User: The target is an HTH marR-type domain-containing protein from Sphingomonadales.

Target sequence: MMIDIEIREILEADIAFHSKFGMNFIRPEAKIMFLLKQNGPLSIKETMSFLDLSYRGFYILMRRMIEKGHVYVKADDSDGRVKRLVLAESIMDCS

Starting nanobody, numbered sequentially: QVQLQESGGGLVQAGGSLRLSCAASGNTYLTNTMGWYRQAPGKEREFVAAIKRNRIPNYADSVKGRFTISRDNAKNTVYLQMNSLKPEDTAVYYCASFFRGYWGQGTQVTVSS

Modelled complex:
Amino acid sequence: MMIDIEIREILEADIAFHSKFGMNFIRPEAKIMFLLKQNGPLSIKETMSFLDLSYRGFYILMRRMIEKGHVYVKADDSDGRVKRLVLAESIMDCS
Amino acid sequence: QVQLQESGGGLVQAGGSLRLSCAASGNTYLTNTMGWYRQAPGKEREFVAAIKRNRIPNYADSVKGRFTISRDNAKNTVYLQMNSLKPEDTAVYYCASFFRGYWGQGTQVTVSS
Repeated sequence: MMIDIEIREILEADIAFHSKFGMNFIRPEAKIMFLLKQNGPLSIKETMSFLDLSYRGFYILMRRMIEKGHVYVKADDSDGRVKRLVLAESIMDCS
Repeated sequence: QVQLQESGGGLVQAGGSLRLSCAASGNTYLTNTMGWYRQAPGKEREFVAAIKRNRIPNYADSVKGRFTISRDNAKNTVYLQMNSLKPEDTAVYYCASFFRGYWGQGTQVTVSS
């Protein structure tokens, strides 16, 4: 509950900063982790829509995060063609 | 805060078309990305489409080619044009903004065979 409130405030502040200065202060990797913590698993297409990255830039970043063990890809239970990003359990256990 | 109001749902025969609208009010900087989601009874709410303020869209594979998302930035309103509707498109359609932080009440779309 309190962690979710803090993430929401951080994300809102980043949007407000971007609207005023044209830049984000949260690194894209951290933004993905915050979004997954807040929302649970997200489809790859939906996650991409939340970031200010090109298609290629997003996929390079996503692959790097998978290689580092921060996230993994899971097929959606209701439609196996849909792939979802999931925050790794070791990251979810941080306190 | 953002308030989102959907409209345009209804009953339509398979192969038909509907156009949904979502008007946003409140803190409009939180509407940089707006999207449509849908939820059929007993299923998880699923992503359908999103559009950025610069009008770059993204679509779920299941609707690509049949649905078109667009937005009118002056009215802070997004639209979902749904063509070639199938019974499997039957769901409550929700508008969302701020990374799924704000939701409308939803509008029912029913596609009959």

All structures and binding effects here are computed, not measured.

Binder F99, in CDR3, lies against target L11, I15, K31, L35 and F50, and its backbone hydrogen-bonds to N39. What does F99D do?

Advisor: Computed binding drops sharply, and the binder cannot be placed reliably. Burying a charge in this mostly hydrophobic pocket is probably costly.

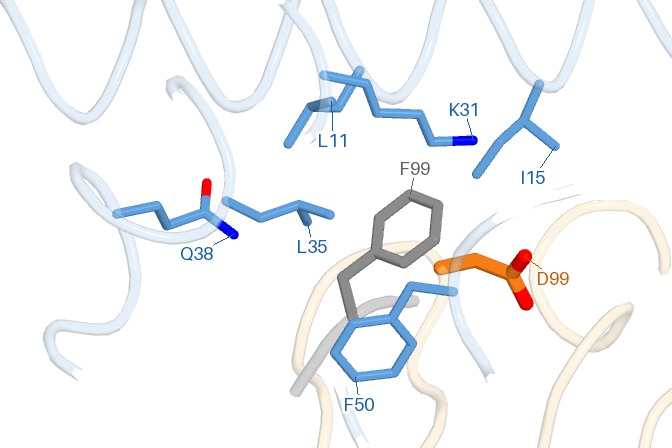
F99D overlaid near target L11, I15 and F50, with the old side chain gray, the new orange and the target blue. Dashes in these pictures mark polar contacts in a single prediction; a bond that most other predictions lack is treated as absent in the text.

User: Neighboring R100 touches target N39 and forms a salt bridge with E46. How about R100F?

Advisor: It is a large predicted loss, again without a dependable pose. Phenylalanine cannot replace the charge pairing, which may be why.

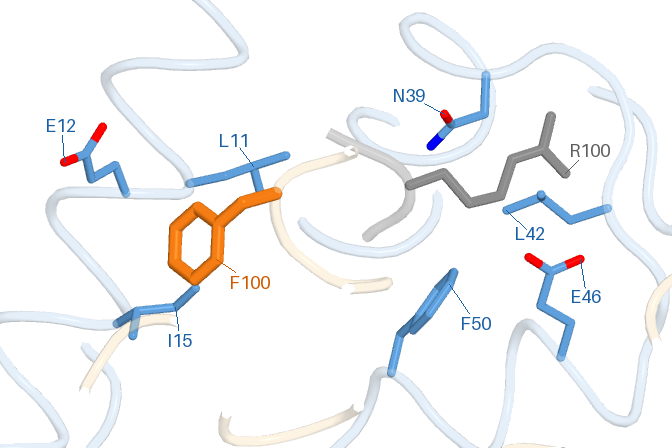
R100F overlaid near target N39, L42 and E46.

User: In CDR2, N58 rests on target S49. What about N58T?

Advisor: The swap is predicted to be advantageous, and this design becomes the parent sequence. T58 touches target K45 as well as S49, although binder T33 loses its hydrogen bond to the S49 backbone. Threonine's methyl group may improve the fit.

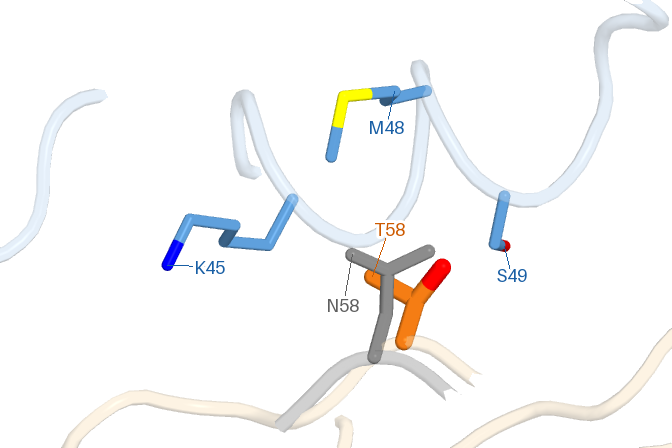
N58T beside target K45, M48 and S49.

User: Back in the target's hydrophobic pocket, what does F99Y do?

Advisor: Computed binding goes up, and the swap is kept. Y99 retains the ring's contacts and adds a hydrogen bond to target K31, so its hydroxyl likely suits the pocket's polar edge. Binder N32 and T33 also gain contact with target I15 and F50, respectively.

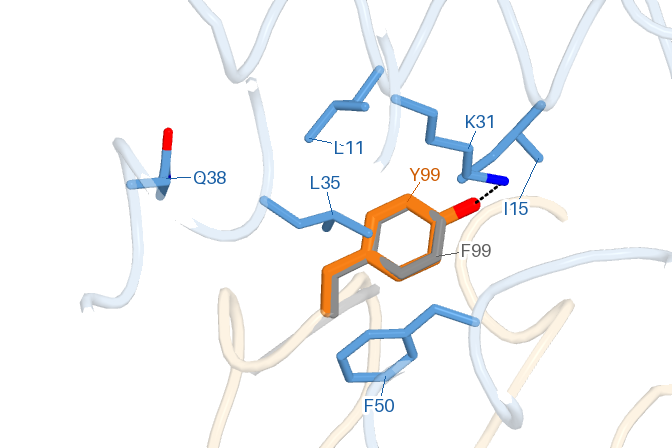
F99Y among target L11, K31, L35 and F50.

User: Y29 in CDR1 hydrogen-bonds to target E12. In CDR3, F98 contacts target R8, L11, E12 and I15, while G101 has no consistent partner. What about Y29E+F98P+G101R?

Advisor: The modelled interaction gets stronger, and all three enter the parent sequence. E29 only grazes the target, and P98 touches just I15. R101 lies against target R8, a like charge, but forms a salt bridge with E12. The gain cannot be assigned to any one swap.

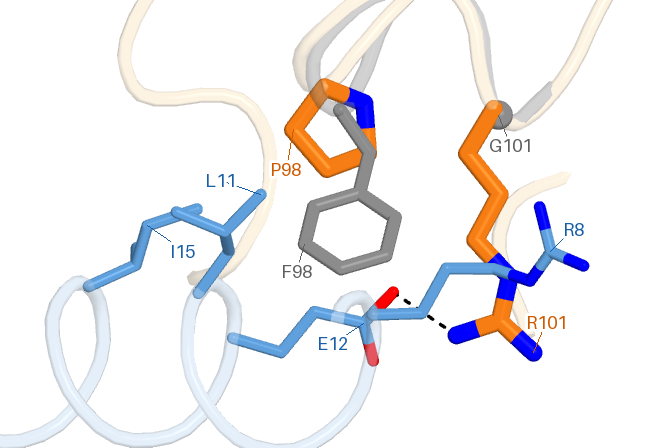
F98P+G101R near target R8, E12 and I15.

User: E29 skims target I15 and A16, Y59 in CDR2 skims K45, and R100 meets N39, L42 and E46. How does E29P+Y59F+R100V fare?

Advisor: The calculation strongly disfavors it and finds no reliable placement. Losing the bridge to target E46 is a plausible cause, though the other swaps may contribute.

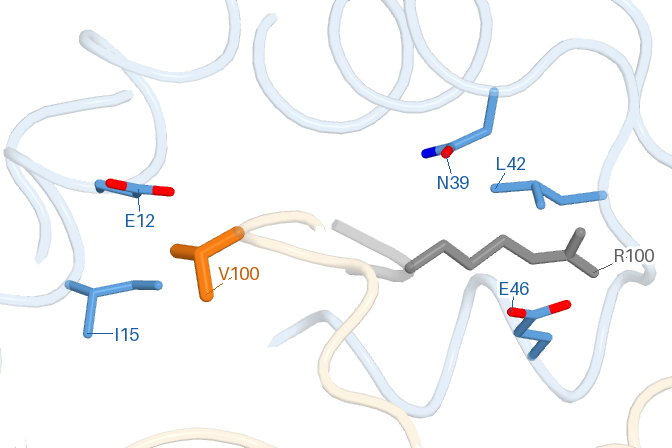
R100V overlaid near target N39, L42 and E46.

User: And Y59I alone, replacing that light touch on target K45?

Advisor: It is predicted to be tolerated, but is not carried forward. I59 hydrogen-bonds to target K45 through its backbone, and the tyrosine ring seems dispensable.

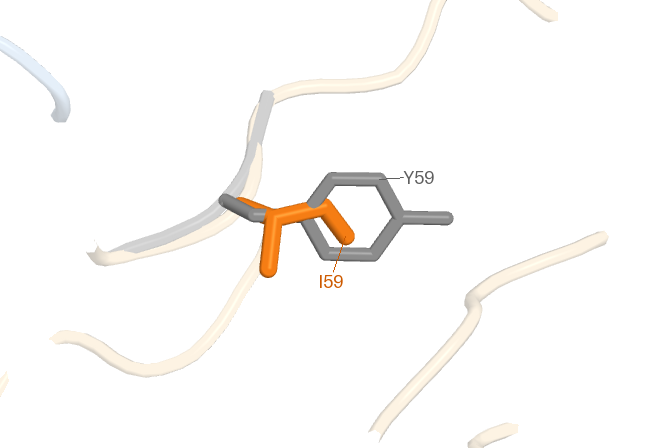
Y59I in the binder.

User: What if R100M replaces the arginine paired with target E46?

Advisor: Computed binding falls steeply. M100 touches target N39, L42, E46 and F50, but the salt bridge is gone, and binder Y99 stops packing against K31. A long side chain without the charge appears insufficient.

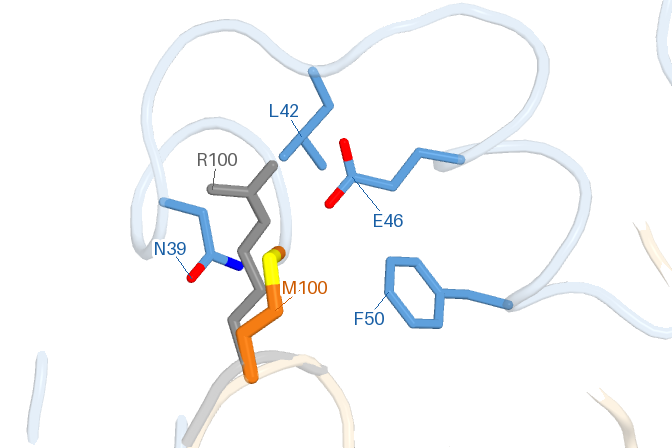
R100M beside target N39, L42, E46 and F50.

User: And R100L at the same position?

Advisor: This is predicted to be very damaging. CDR3 sits differently: L100 moves to target L11, E12 and I15, with a backbone hydrogen bond to R8, while Y99 loses its hold on target K31. The arginine may help keep the loop in register.

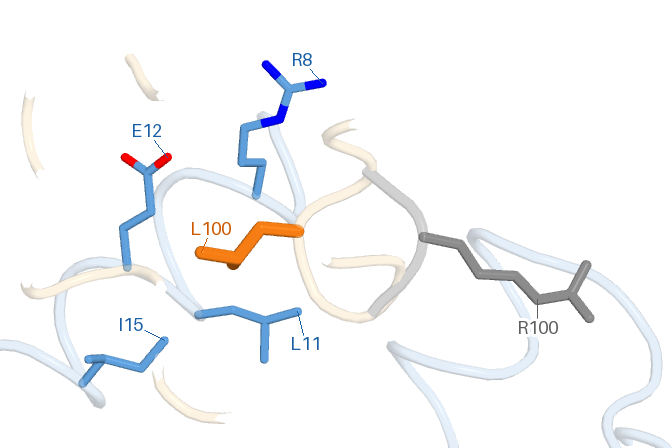
R100L overlaid near target R8, L11, E12 and I15.

User: Y99 fills the pocket and hydrogen-bonds to target K31 and N39. What does Y99L do?

Advisor: The modelled interaction gets weaker. L99 keeps the hydrophobic contacts but neither hydrogen bond, and binder R100 loses target N39. Leucine probably suits the pocket's chemistry but lacks tyrosine's reach and hydroxyl.

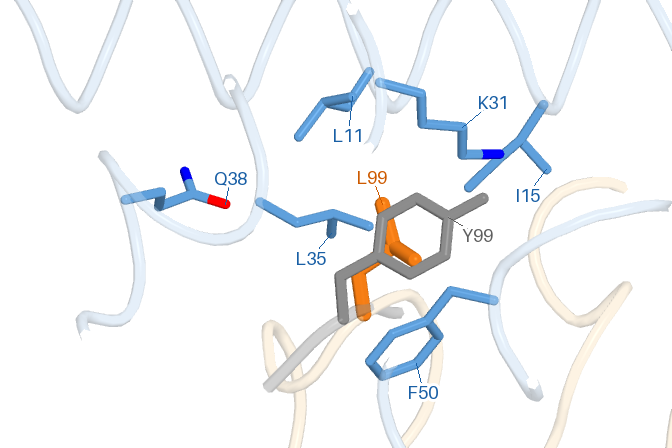
Y99L among target L11, I15, K31 and L35.

User: With E29 near target I15, Y99 bonded to K31 and R101 paired with E12, what follows from E29L+Y99F+R101S?

Advisor: A large predicted loss. L29 stays peripheral, F99 loses target K31, and S101 trades the E12 bridge for a hydrogen bond to Q38. Binder L30 leaves target E12 and I15, while binder R53 gains H18. Reversing the favored F99Y swap likely explains part of the loss.

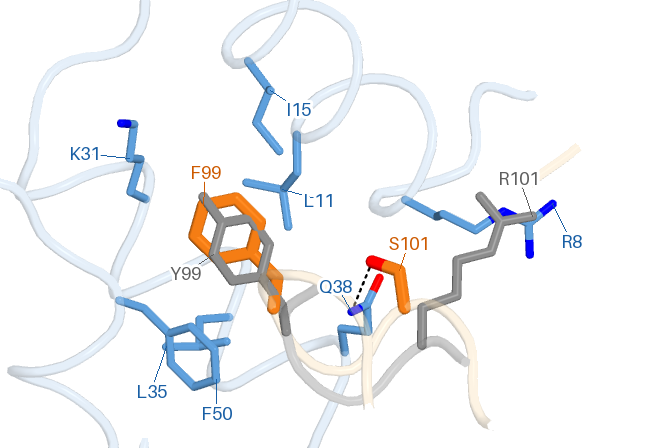
Y99F+R101S near target R8, K31 and Q38.

User: E29 only brushes target I15 and A16. What about restoring tyrosine with E29Y?

Advisor: Computed binding is essentially unchanged, and the parent sequence keeps E29. Y29 rests on target A16, apparently adding little.

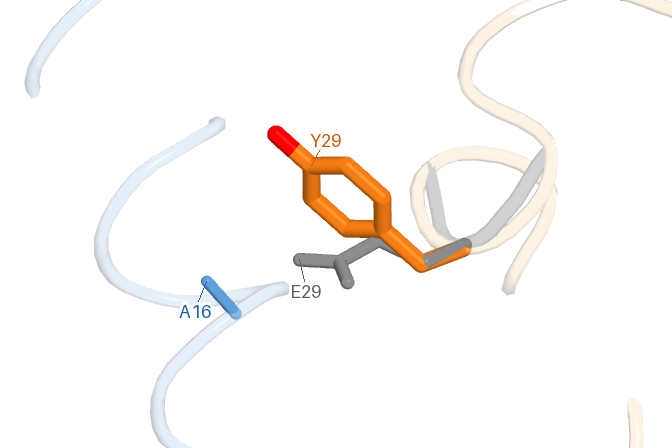
E29Y beside target A16.

User: L30 in CDR1 lies against target E12 and I15, Y99 occupies the pocket, and R101 pairs with E12. How about L30R+Y99V+R101Y?

Advisor: The modelled interaction gets much weaker. R30 takes over the bridge to target E12 and Y101 hydrogen-bonds to Q38, but V99 reaches only I15 and L35. An underfilled pocket is a likely factor, though it is not isolated here.

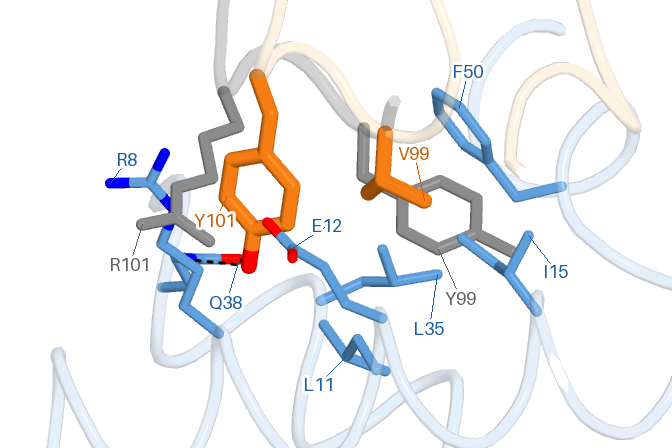
Y99V+R101Y near target E12, I15, L35 and Q38.

User: In CDR1, N32 contacts target I15 and E29 grazes it. What if they change along with the pocket tyrosine, in E29P+N32E+Y99V?

Advisor: Computed binding goes far down, and the binder shifts. P29 has no stable contact, E32 still meets target I15, and V99 loses K31 and L35, its backbone bonding to Q38 instead of N39. Valine may again be too small, but the CDR1 swaps could also matter.

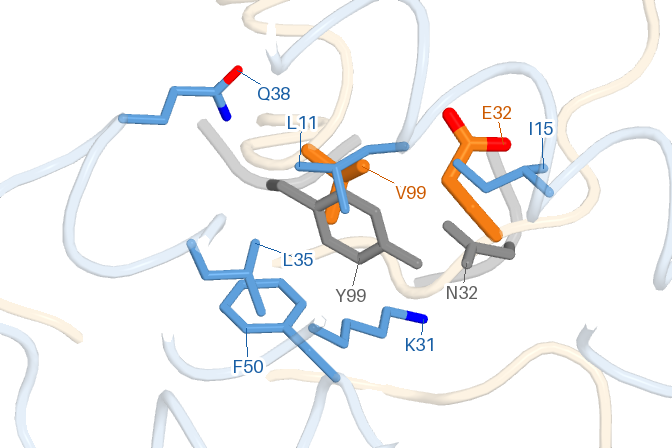
N32E+Y99V near target L11, I15 and F50.

User: N32 touches target I15, T58 touches K45 and S49, and R101 bridges to E12. What does N32P+T58N+R101V do?

Advisor: It is heavily disfavored by the calculation. P32 and N58 keep those contacts, and N58 adds a hydrogen bond to the target K45 backbone. However, V101 retains only target R8, and binder T33 loses S49 and F50. Proline may disturb its neighbor, and undoing N58T may add to the cost.

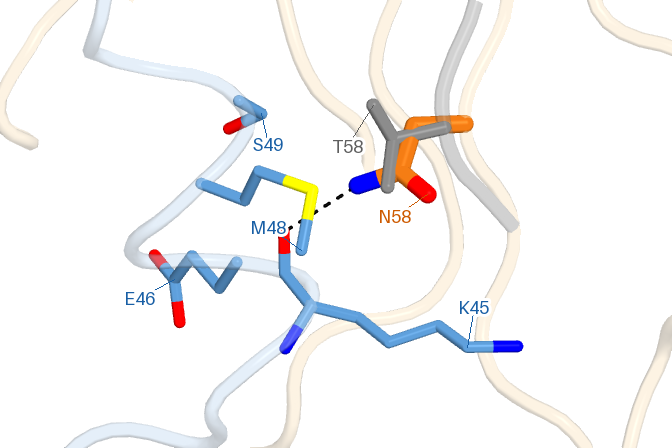
T58N beside target K45, E46 and S49.

User: Binder A50, in CDR2, hardly reaches target S49. What about A50Y?

Advisor: The predicted loss is large. The new ring meets target S49 and F50, but binder T33 loses both, and framework F47 loses target K45. The extra bulk probably crowds out existing contacts.

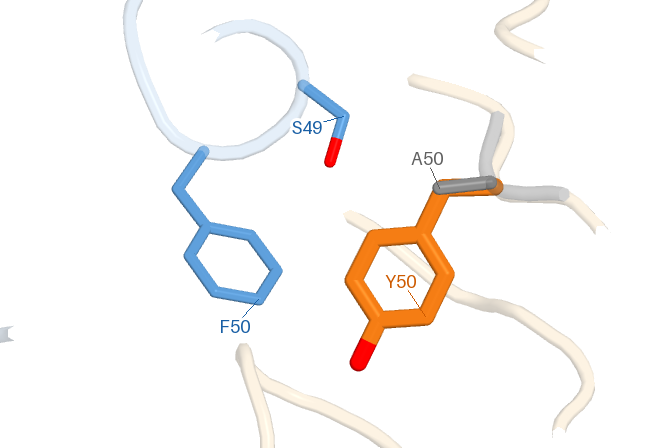
Binder A50Y beside target S49 and F50.

User: R101 sits against target R8 and pairs with E12. What does R101A do alone?

Advisor: It is predicted to be tolerated, and the parent sequence stays as it is. A101 still touches target R8, while binder Y102 gains packing and a hydrogen bond with E12. The salt bridge seems dispensable, perhaps because repulsion from R8 offsets it.

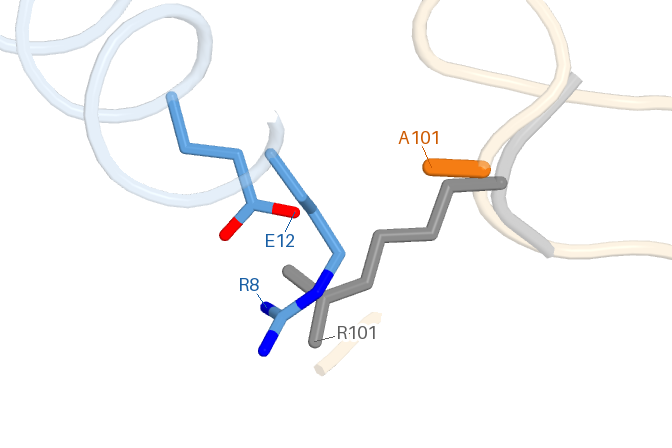
R101A beside target R8 and E12.

User: N32 meets target I15, Y59 brushes K45, and R100 pairs with E46. How does N32L+Y59F+R100L fare?

Advisor: Computed binding drops a long way. L32 and F59 keep similar contacts, but L100 again moves to target L11, E12 and I15, and Y99 loses its hydrogen bond to K31. Since R100L alone behaves similarly, it is the likely cause.

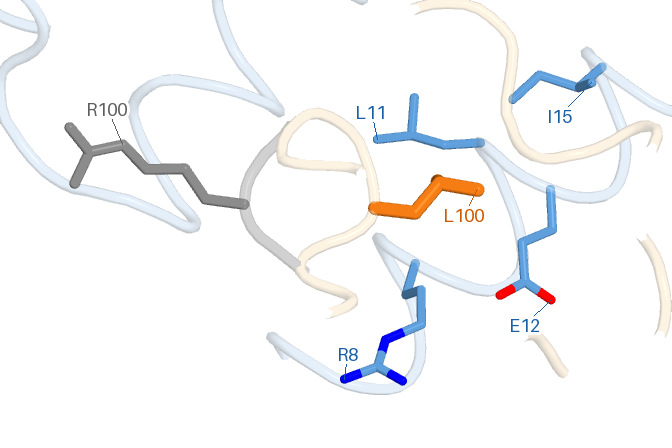
R100L overlaid beside target R8, L11, E12 and I15.

User: Which design comes out best overall?

Advisor: The one carrying Y29E+N58T+F98P+F99Y+G101R, a large predicted gain over the start with a confidently modelled interface.

Its sequence: QVQLQESGGGLVQAGGSLRLSCAASGNTELTNTMGWYRQAPGKEREFVAAIKRNRIPTYADSVKGRFTISRDNAKNTVYLQMNSLKPEDTAVYYCASPYRRYWGQGTQVTVSS

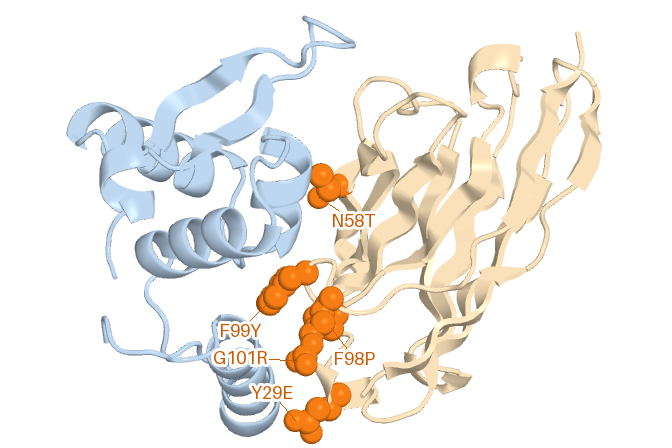
The final complex, with the target pale blue, the binder pale orange and the changed side chains as orange spheres.

User: What does this target want from a binder?

Advisor: The predictions favor two anchors in CDR3. One is tyrosine at 99, filling the pocket of target L11, I15, L35 and F50 while hydrogen-bonding to K31. The other is arginine at 100, paired with target E46. Threonine is favored over asparagine at 58, and alanine over bulky tyrosine at binder position 50.

Binder T33, Y37, F47, K52 and D61 support the modelled interface along target K45 to L51, though no swap probes them. Positions 29, 59 and 101 each tolerate the single swap tried on the best design.

The calculations argue against an acidic or smaller aliphatic residue at 99, a hydrophobic replacement at 100, and added bulk at 50.